Designing a nanobody against an Actinomycetes helix-turn-helix protein

The target is a helix-turn-helix domain protein from Actinomycetes, and the sequence used may cover only one domain. The site is a largely helical surface where hydrophobic side chains lie among polar and charged ones, with loops at its edges.

Target sequence: MDTRITPAVVPERHLYRIPEAIRLLSMSRSVIYEQIRAGRLATVKQGRTRLVPAIAINQYVELLMSESGGSYGEAA

Starting nanobody: QVQLVESGGGLVQAGGSLRLSCAASGYVDSIKLYGWFRQAPGKEREGVAAMLTAYEYPLYADSVKGRFTISRDKGKNTVYLQMDSLKPEDTATYYCAADLSGGSSGRFFHWGQGTQVTVSS

Modelled complex:
């Protein structure tokens, strides 16, 4: 008997549009573009449309967690 | 204001399992990202698992993929880390963390006090 421990069925979506990535990452449009410009959030272009691959979401959160291991991670 | 309290740590034999809990209280609706971190003596604190709350989107460090599972009970404002197939190298103090700012700082803002996990061979 298999145990269906299915994380939310987001893995069937390989690419996110910017509004979807904004919602998923809970950040503003200006902030997400700052992160893209800084090279922290990877994107691909499909024609004129900028898309965020699922792996880029994962790598971005891993980056945030790596940075949180630094100087401040505690509430004042 | 948000408070995080970890529990569920303990001593377990290699190959065993533990479930950690992180009970959140205060302004919990403002939490956008939960993280589990661990720190072993003499090592830097490292991320283990995370959950973006918008779609309860889970993420895992490569070292724990397939062994650890993050989950959430919204009704109890509690995040869990199910740890299976434990190894001695998983021995560490485990911390729950929450980011309320939605990435404006890019850093976890609030931390729990930690719970010890010890895996014996």
């Amino acid at each position: 008997m298999d145990t269906r421990i299915t994380p939310a069925v987001v893995p069937e979506r390989h690419l996110y549009r910017i509004p979807e990535a904004i919602r998923l990452l809970s950040m503003s449009r200006s902030v997400i573009y700052e992160q893209i410009r800084a090279g922290r959030l990877a994107t691909v272009k499909q024609g004129r449309t900028r898309l965020v691959p699922a792996i880029a979401i994962n790598q971005y959160v891993e980056l945030l967690m790596s940075e949180s291991g630094g100087s401040y991670g505690e509430a004042a | 204001q948000v408070q995080l309290v970890e529990s569920g740590g303990g001593l377990v034999q290699a190959g065993g399992s533990l479930r950690l809990s992180c009970a959140a209280s205060g302004y919990v609706d403002s939490i956008k990202l939960y993280g589990w971190f661990r720190q072993a003596p003499g090592k830097e604190r490292e991320g283990v698992a995370a959950m973006l709350t918008a779609y309860e989107y889970p993420l895992y460090a490569d070292s724990v993929k397939g062994r650890f599972t993050i989950s959430r009970d919204k009704g109890k404002n509690t995040v869990y880390l199910q740890m299976d197939s434990l190894k001695p190298e998983d021995t560490a103090t485990y911390y729950c963390a929450a980011d309320l700012s939605g990435g404006s700082s890019g850093r976890f803002f609030h931390w729990g006090q930690g719970t010890q996990v010890t895996v014996s061979s």

All structures and binding outcomes here are computed, and none has been tested experimentally. Numbering runs sequentially along each chain, without an antibody numbering scheme. Each candidate is made from, and compared with, the best design so far, called the template.

In the starting model, the binder's CDR2 loop covers target Leu24, Leu25, Ile57 and Val61, while its framework and CDR3 meet target Met65 and Ser68.

1. Y57I/R107N is expected to be a weaker binder than the starting design. In the template's CDR2, Tyr57 rests on target Val10, Leu24 and Ile57 and hydrogen-bonds to target Asn58, whereas Arg107 in CDR3 only grazes target Ser68. The candidate has no reliable pose. Isoleucine lacks tyrosine's reach and hydroxyl group, a plausible cause, although the two changes cannot be separated.

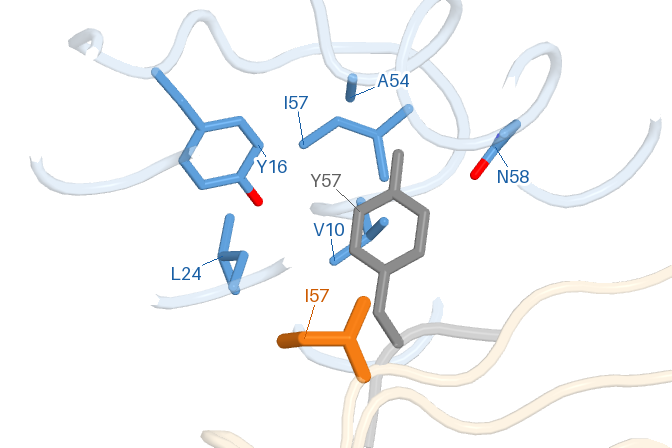
Y57I near target Val10, Leu24, Ile57 and Asn58, with the old side chain gray, the new one orange and the target's residues blue. These views use one predicted model apiece and draw its polar contacts as dashes; a bond that most other predictions lack is treated as absent in the text.

2. Y57R/G102R is expected to bind about as well as the template, which stays. The pose shifts, and Arg57 trades tyrosine's contacts for a salt bridge with target Glu12. Binder Tyr55 leaves target Arg23 and picks up target Tyr16 and Ile57, while CDR3 position 102 remains marginal. The new contacts may roughly repay the lost ones.

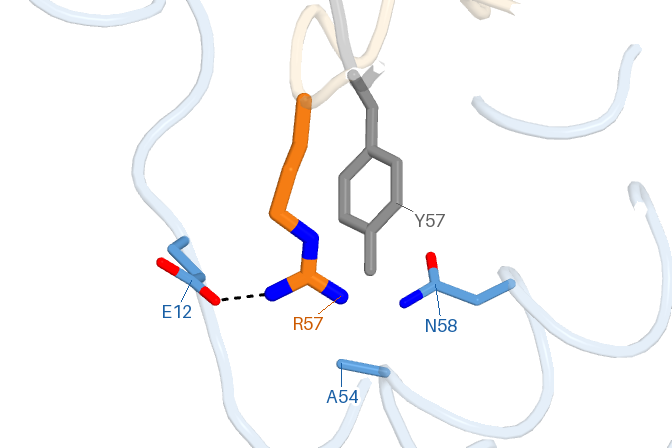
Y57R with target Glu12, Ala54 and Asn58.

3. K32V/Y55G/Y57W is expected to be a stronger binder and becomes the template. Trp57 keeps the hydrogen bond to target Asn58 and lies against target Tyr16, Leu24, Ala54 and Ile57. Val32 in CDR1 touches target Ser26, as lysine did, while Gly55 gives up tyrosine's contacts with target Arg23 and Leu24. Binder Pro58 gains target Val9, and binder Leu52 loses target Leu24. Tryptophan's broad ring and NH donor seem well suited to a hydrophobic patch beside an asparagine, but the gain belongs to the three changes together.

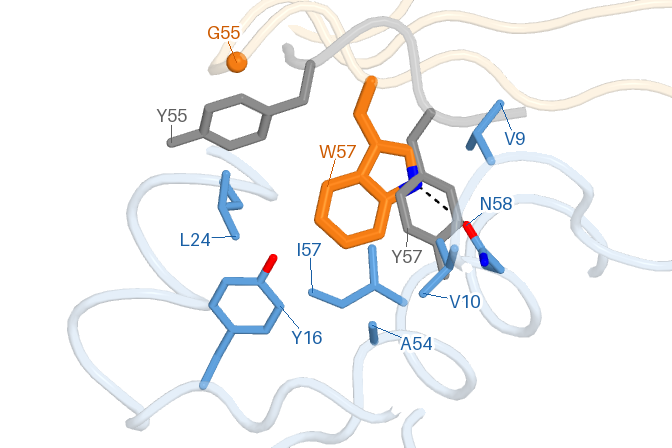
Y57W and Y55G with target Val9, Tyr16, Leu24, Ala54, Ile57 and Asn58.

4. With L52I/W57T/S105F, a much weaker binder is expected. Thr57 retains none of tryptophan's contacts, and the pose moves. In CDR2, Ile52 keeps target Val61 but exchanges target Leu25 for Leu24. CDR3 position 105 makes no lasting contact before or after. The likeliest cost is at 57, where threonine appears too short to reach the patch.

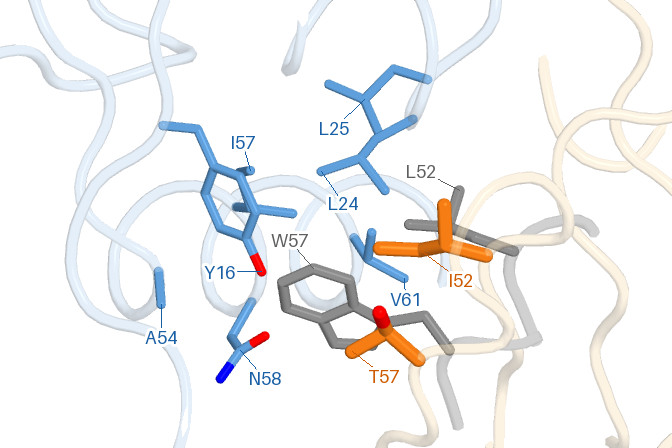
W57T and L52I with target Tyr16, Leu24, Leu25, Ile57, Asn58 and Val61.

5. A50F alone is expected to make a far weaker binder. Ala50 in CDR2 sits against target Met65, and with phenylalanine there the model finds no dependable pose. Both residues are hydrophobic, so the problem is probably size: a space that suits a methyl group may not admit a ring.

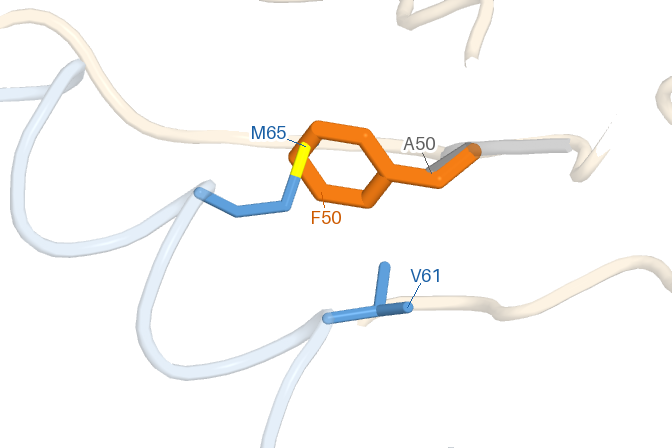
A50F beside target Val61 and Met65.

6. V32I/L33V is also expected to be a much weaker binder. These CDR1 neighbours touch target Ser26 and Val61, respectively, in the template, but the candidate cannot be placed with confidence. Valine is shorter than leucine and branches closer to the backbone, which might disturb the loop, though either change could be responsible.

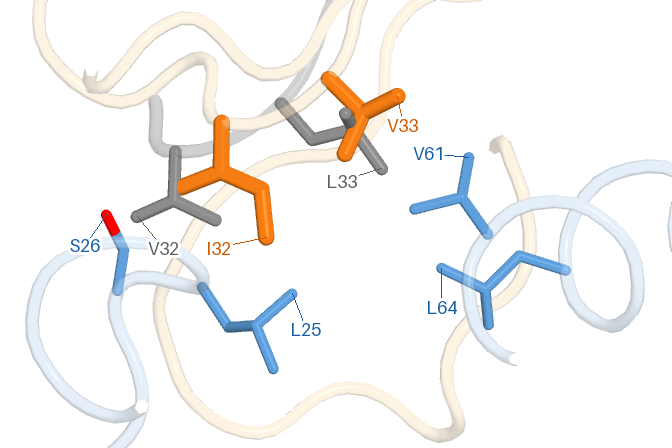
V32I and L33V near target Leu25, Ser26, Val61 and Leu64.

7. G55A/F108M is expected to be a stronger binder, and both changes are carried forward. Ala55 just brushes target Leu24, where glycine made no steady contact. In CDR3, Phe108 lay against target Met65 and Ser68, but Met108 has no lasting partner. The pose shifts, and binder Pro58 leaves target Val9. These contacts do not explain the gain, although Met65 and Ser68 still have an aromatic partner in binder Phe109.

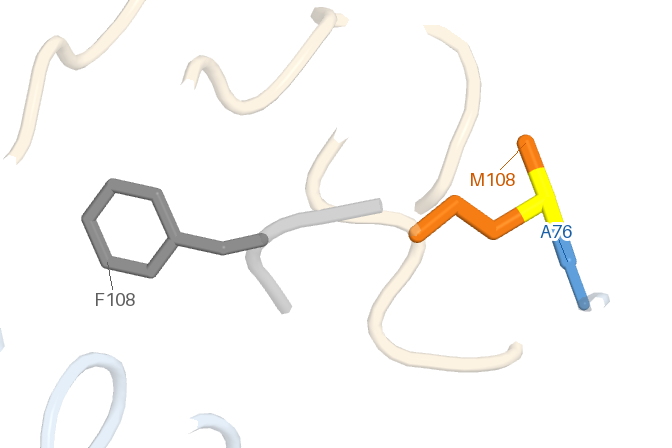
F108M with target Ala76.

8. For V32I/L52I/M108F, the expectation is a weaker binder. The restored Phe108 contacts target Leu64, Met65 and Ser68 and makes a backbone hydrogen bond to Ser68. In the shifted pose, however, binder Phe109 loses Met65 and Ser68, so the two rings may compete for one surface. Ile32 keeps target Ser26, while Ile52 holds target Val61 but loses Leu25. One residue can gain contacts while the design as a whole declines.

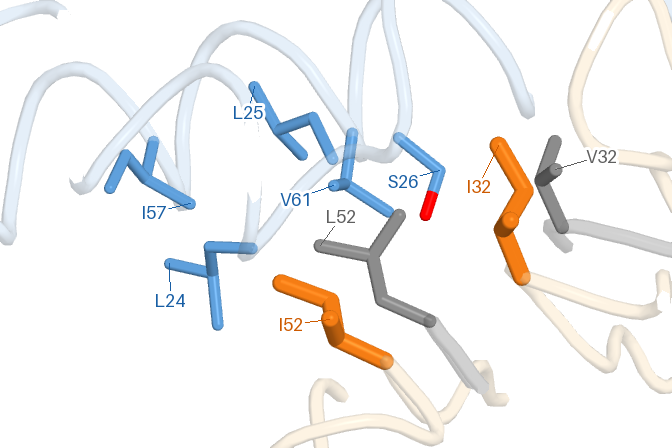
L52I and V32I with target Leu24, Leu25, Ser26, Ile57 and Val61.

9. L33I/G106P is expected to be a weaker binder. Ile33 still meets target Val61, and CDR3 position 106 has no steady contact as either residue. The pose changes, with binder Val32 gaining target Leu25 and framework Phe37 losing target Ser68. Either isoleucine's branching or proline's rigidity could be behind the movement.

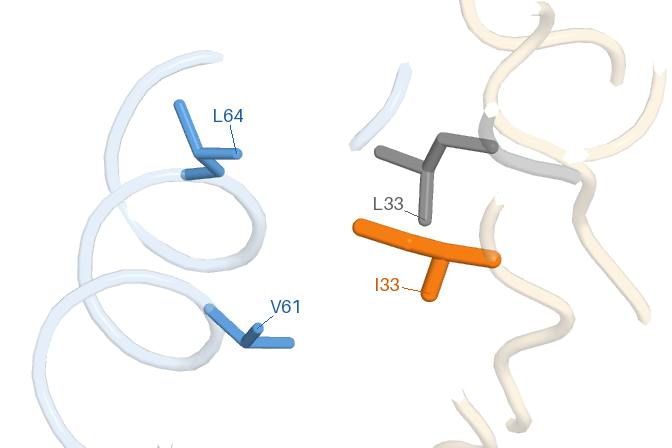
L33I beside target Val61 and Leu64.

10. G106P by itself is expected to leave binding about the same and is not kept. Neither glycine nor proline engages the target, and the loop appears to tolerate the stiffer backbone. This points to L33I as the likely source of the loss in candidate 9.

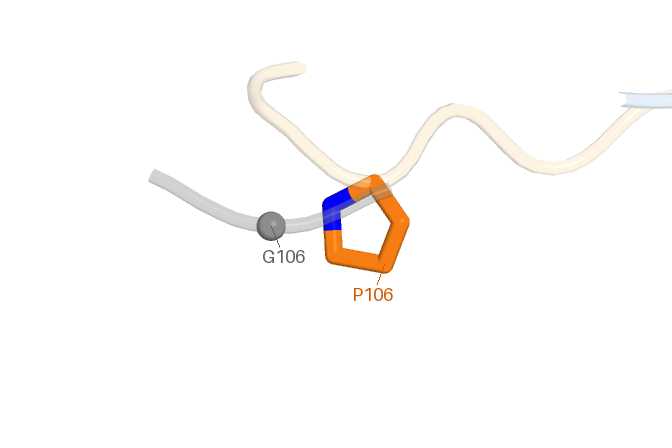
G106P, with no target residue close enough to be drawn.

11. L52I on its own is expected to give a weaker binder. Leu52 spans target Leu25 and Val61, whereas Ile52 meets Leu24 and Val61 in a shifted pose. All three candidates with Ile52 lose the Leu25 contact. Because the two side chains are isomers, the preference probably reflects shape.

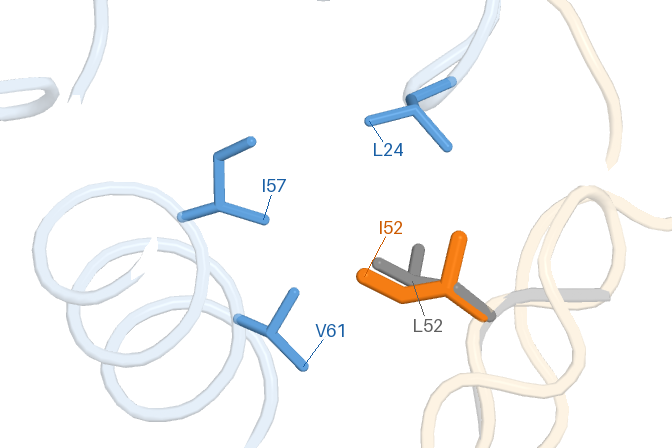
L52I with target Leu24, Ile57 and Val61.

12. L33G is expected to be a far weaker binder. The change removes the side chain that touches target Val61, and no trustworthy pose emerges. Glycine may both leave a cavity and loosen CDR1.

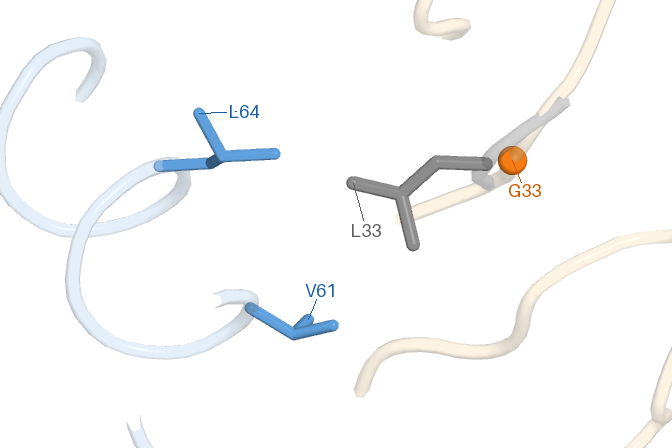
L33G near target Val61 and Leu64.

13. V32I/G106P is expected to be neither a stronger nor a weaker binder, so the template stands. Ile32 keeps target Ser26, and Pro106 again has no steady contact. As the pose shifts, binder Gly103 gains a backbone hydrogen bond to target Tyr60 and framework Trp111 meets target Tyr72, while binder Phe109 loses target Met65. Since V32I seems tolerated, L33V becomes the main suspect in candidate 6.

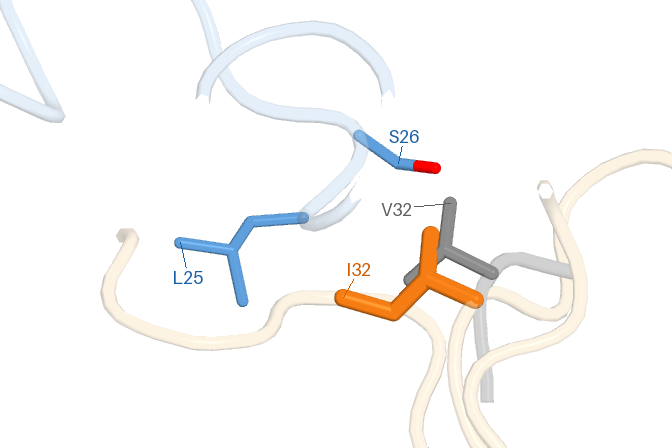
V32I beside target Leu25 and Ser26.

14. A weaker binder is expected from L33I/P58T. Ile33 only skims target Val61 and Leu64, and CDR2 position 58 has no steady contact before or after. The shifted pose lets binder Asp62 hydrogen-bond to target Arg4 and Thr6, evidently without making up the loss. The result fits a preference for leucine at 33, though removing the proline may also matter.

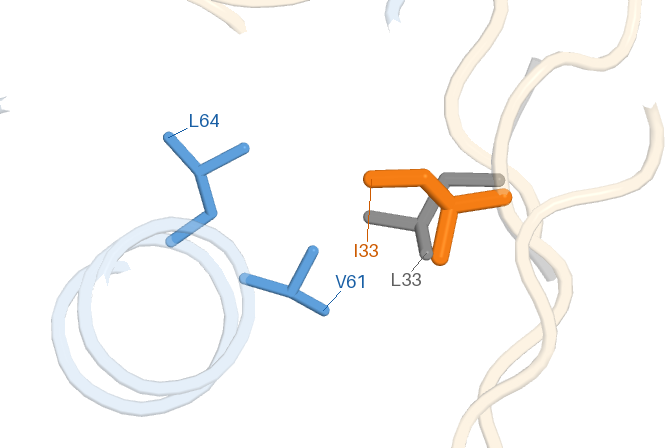
L33I with target Val61 and Leu64.

15. L33Y/S101D/F109H is expected to be a much weaker binder. In the template, Leu33 contacts target Val61, CDR3 Ser101 grazes target Ser26, and Phe109 covers target Met65 and Ser68. The candidate has no credible pose. Tyrosine could crowd position 33, aspartate brings a charge to the interface edge, and histidine is a more polar partner for methionine. Their effects cannot be told apart.

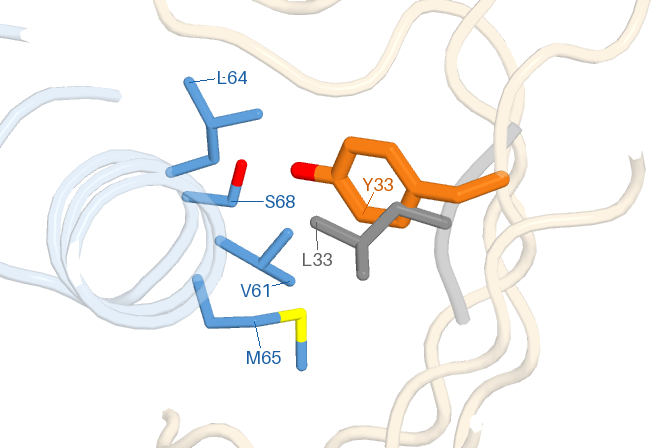
L33Y near target Val61, Leu64, Met65 and Ser68.

16. L59V is expected to be a stronger binder and becomes the template. In CDR2, Val59 keeps leucine's contacts with target Asn58 and Val61 and adds target Glu62. The pose shifts, and binder Leu33 no longer contacts Val61. The shorter side chain may let the binder settle more snugly against this helix.

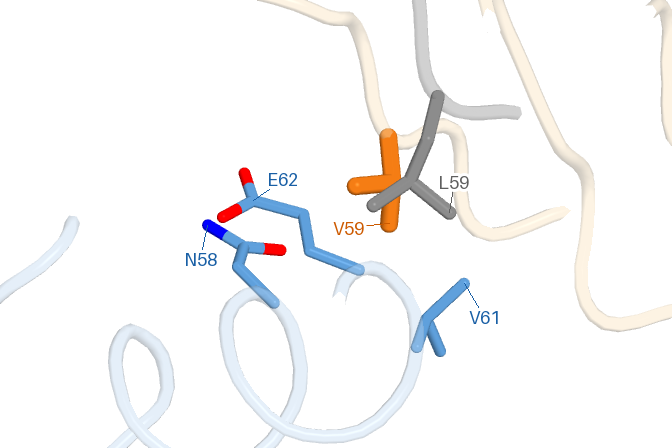
L59V with target Asn58, Val61 and Glu62.

Candidate 16 is the best design overall. It carries K32V/Y55A/Y57W/L59V/F108M, has a confidently modelled interface, and is expected to be a much stronger binder than the start.

Final nanobody: QVQLVESGGGLVQAGGSLRLSCAASGYVDSIVLYGWFRQAPGKEREGVAAMLTAAEWPVYADSVKGRFTISRDKGKNTVYLQMDSLKPEDTATYYCAADLSGGSSGRMFHWGQGTQVTVSS

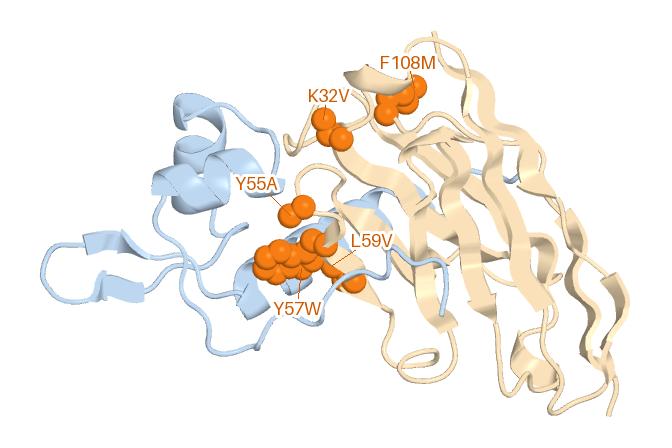
The whole final complex, with the target pale blue, the binder pale orange and the side chains that differ from the start as orange spheres.

The predictions favor a mostly hydrophobic binding face, with CDR2 doing much of the work. Binder position 57 appears to need a long reach, and the best design uses tryptophan to cover target Val10, Tyr16, Leu24, Ala54 and Ile57 while hydrogen-bonding to Asn58. Leucine is favored at 52 to span target Leu25 and Val61, valine at 59 against target Asn58, Val61 and Glu62, and alanine at 50 against target Met65. Binder Phe37 and Phe109 give target Met65 and Ser68 aromatic partners, with Trp111 also on Ser68.

Binder Leu33 is worth keeping even though it loses its Val61 contact in the final model. Every candidate that replaces it is expected to be weaker, perhaps because it also supports CDR1. There is more latitude at binder positions 32 and 106, where isoleucine and proline seem tolerated. The predictions argue against a bulky ring at 50, isoleucine at 52 and, less certainly because other changes accompany them, short branched side chains at 57.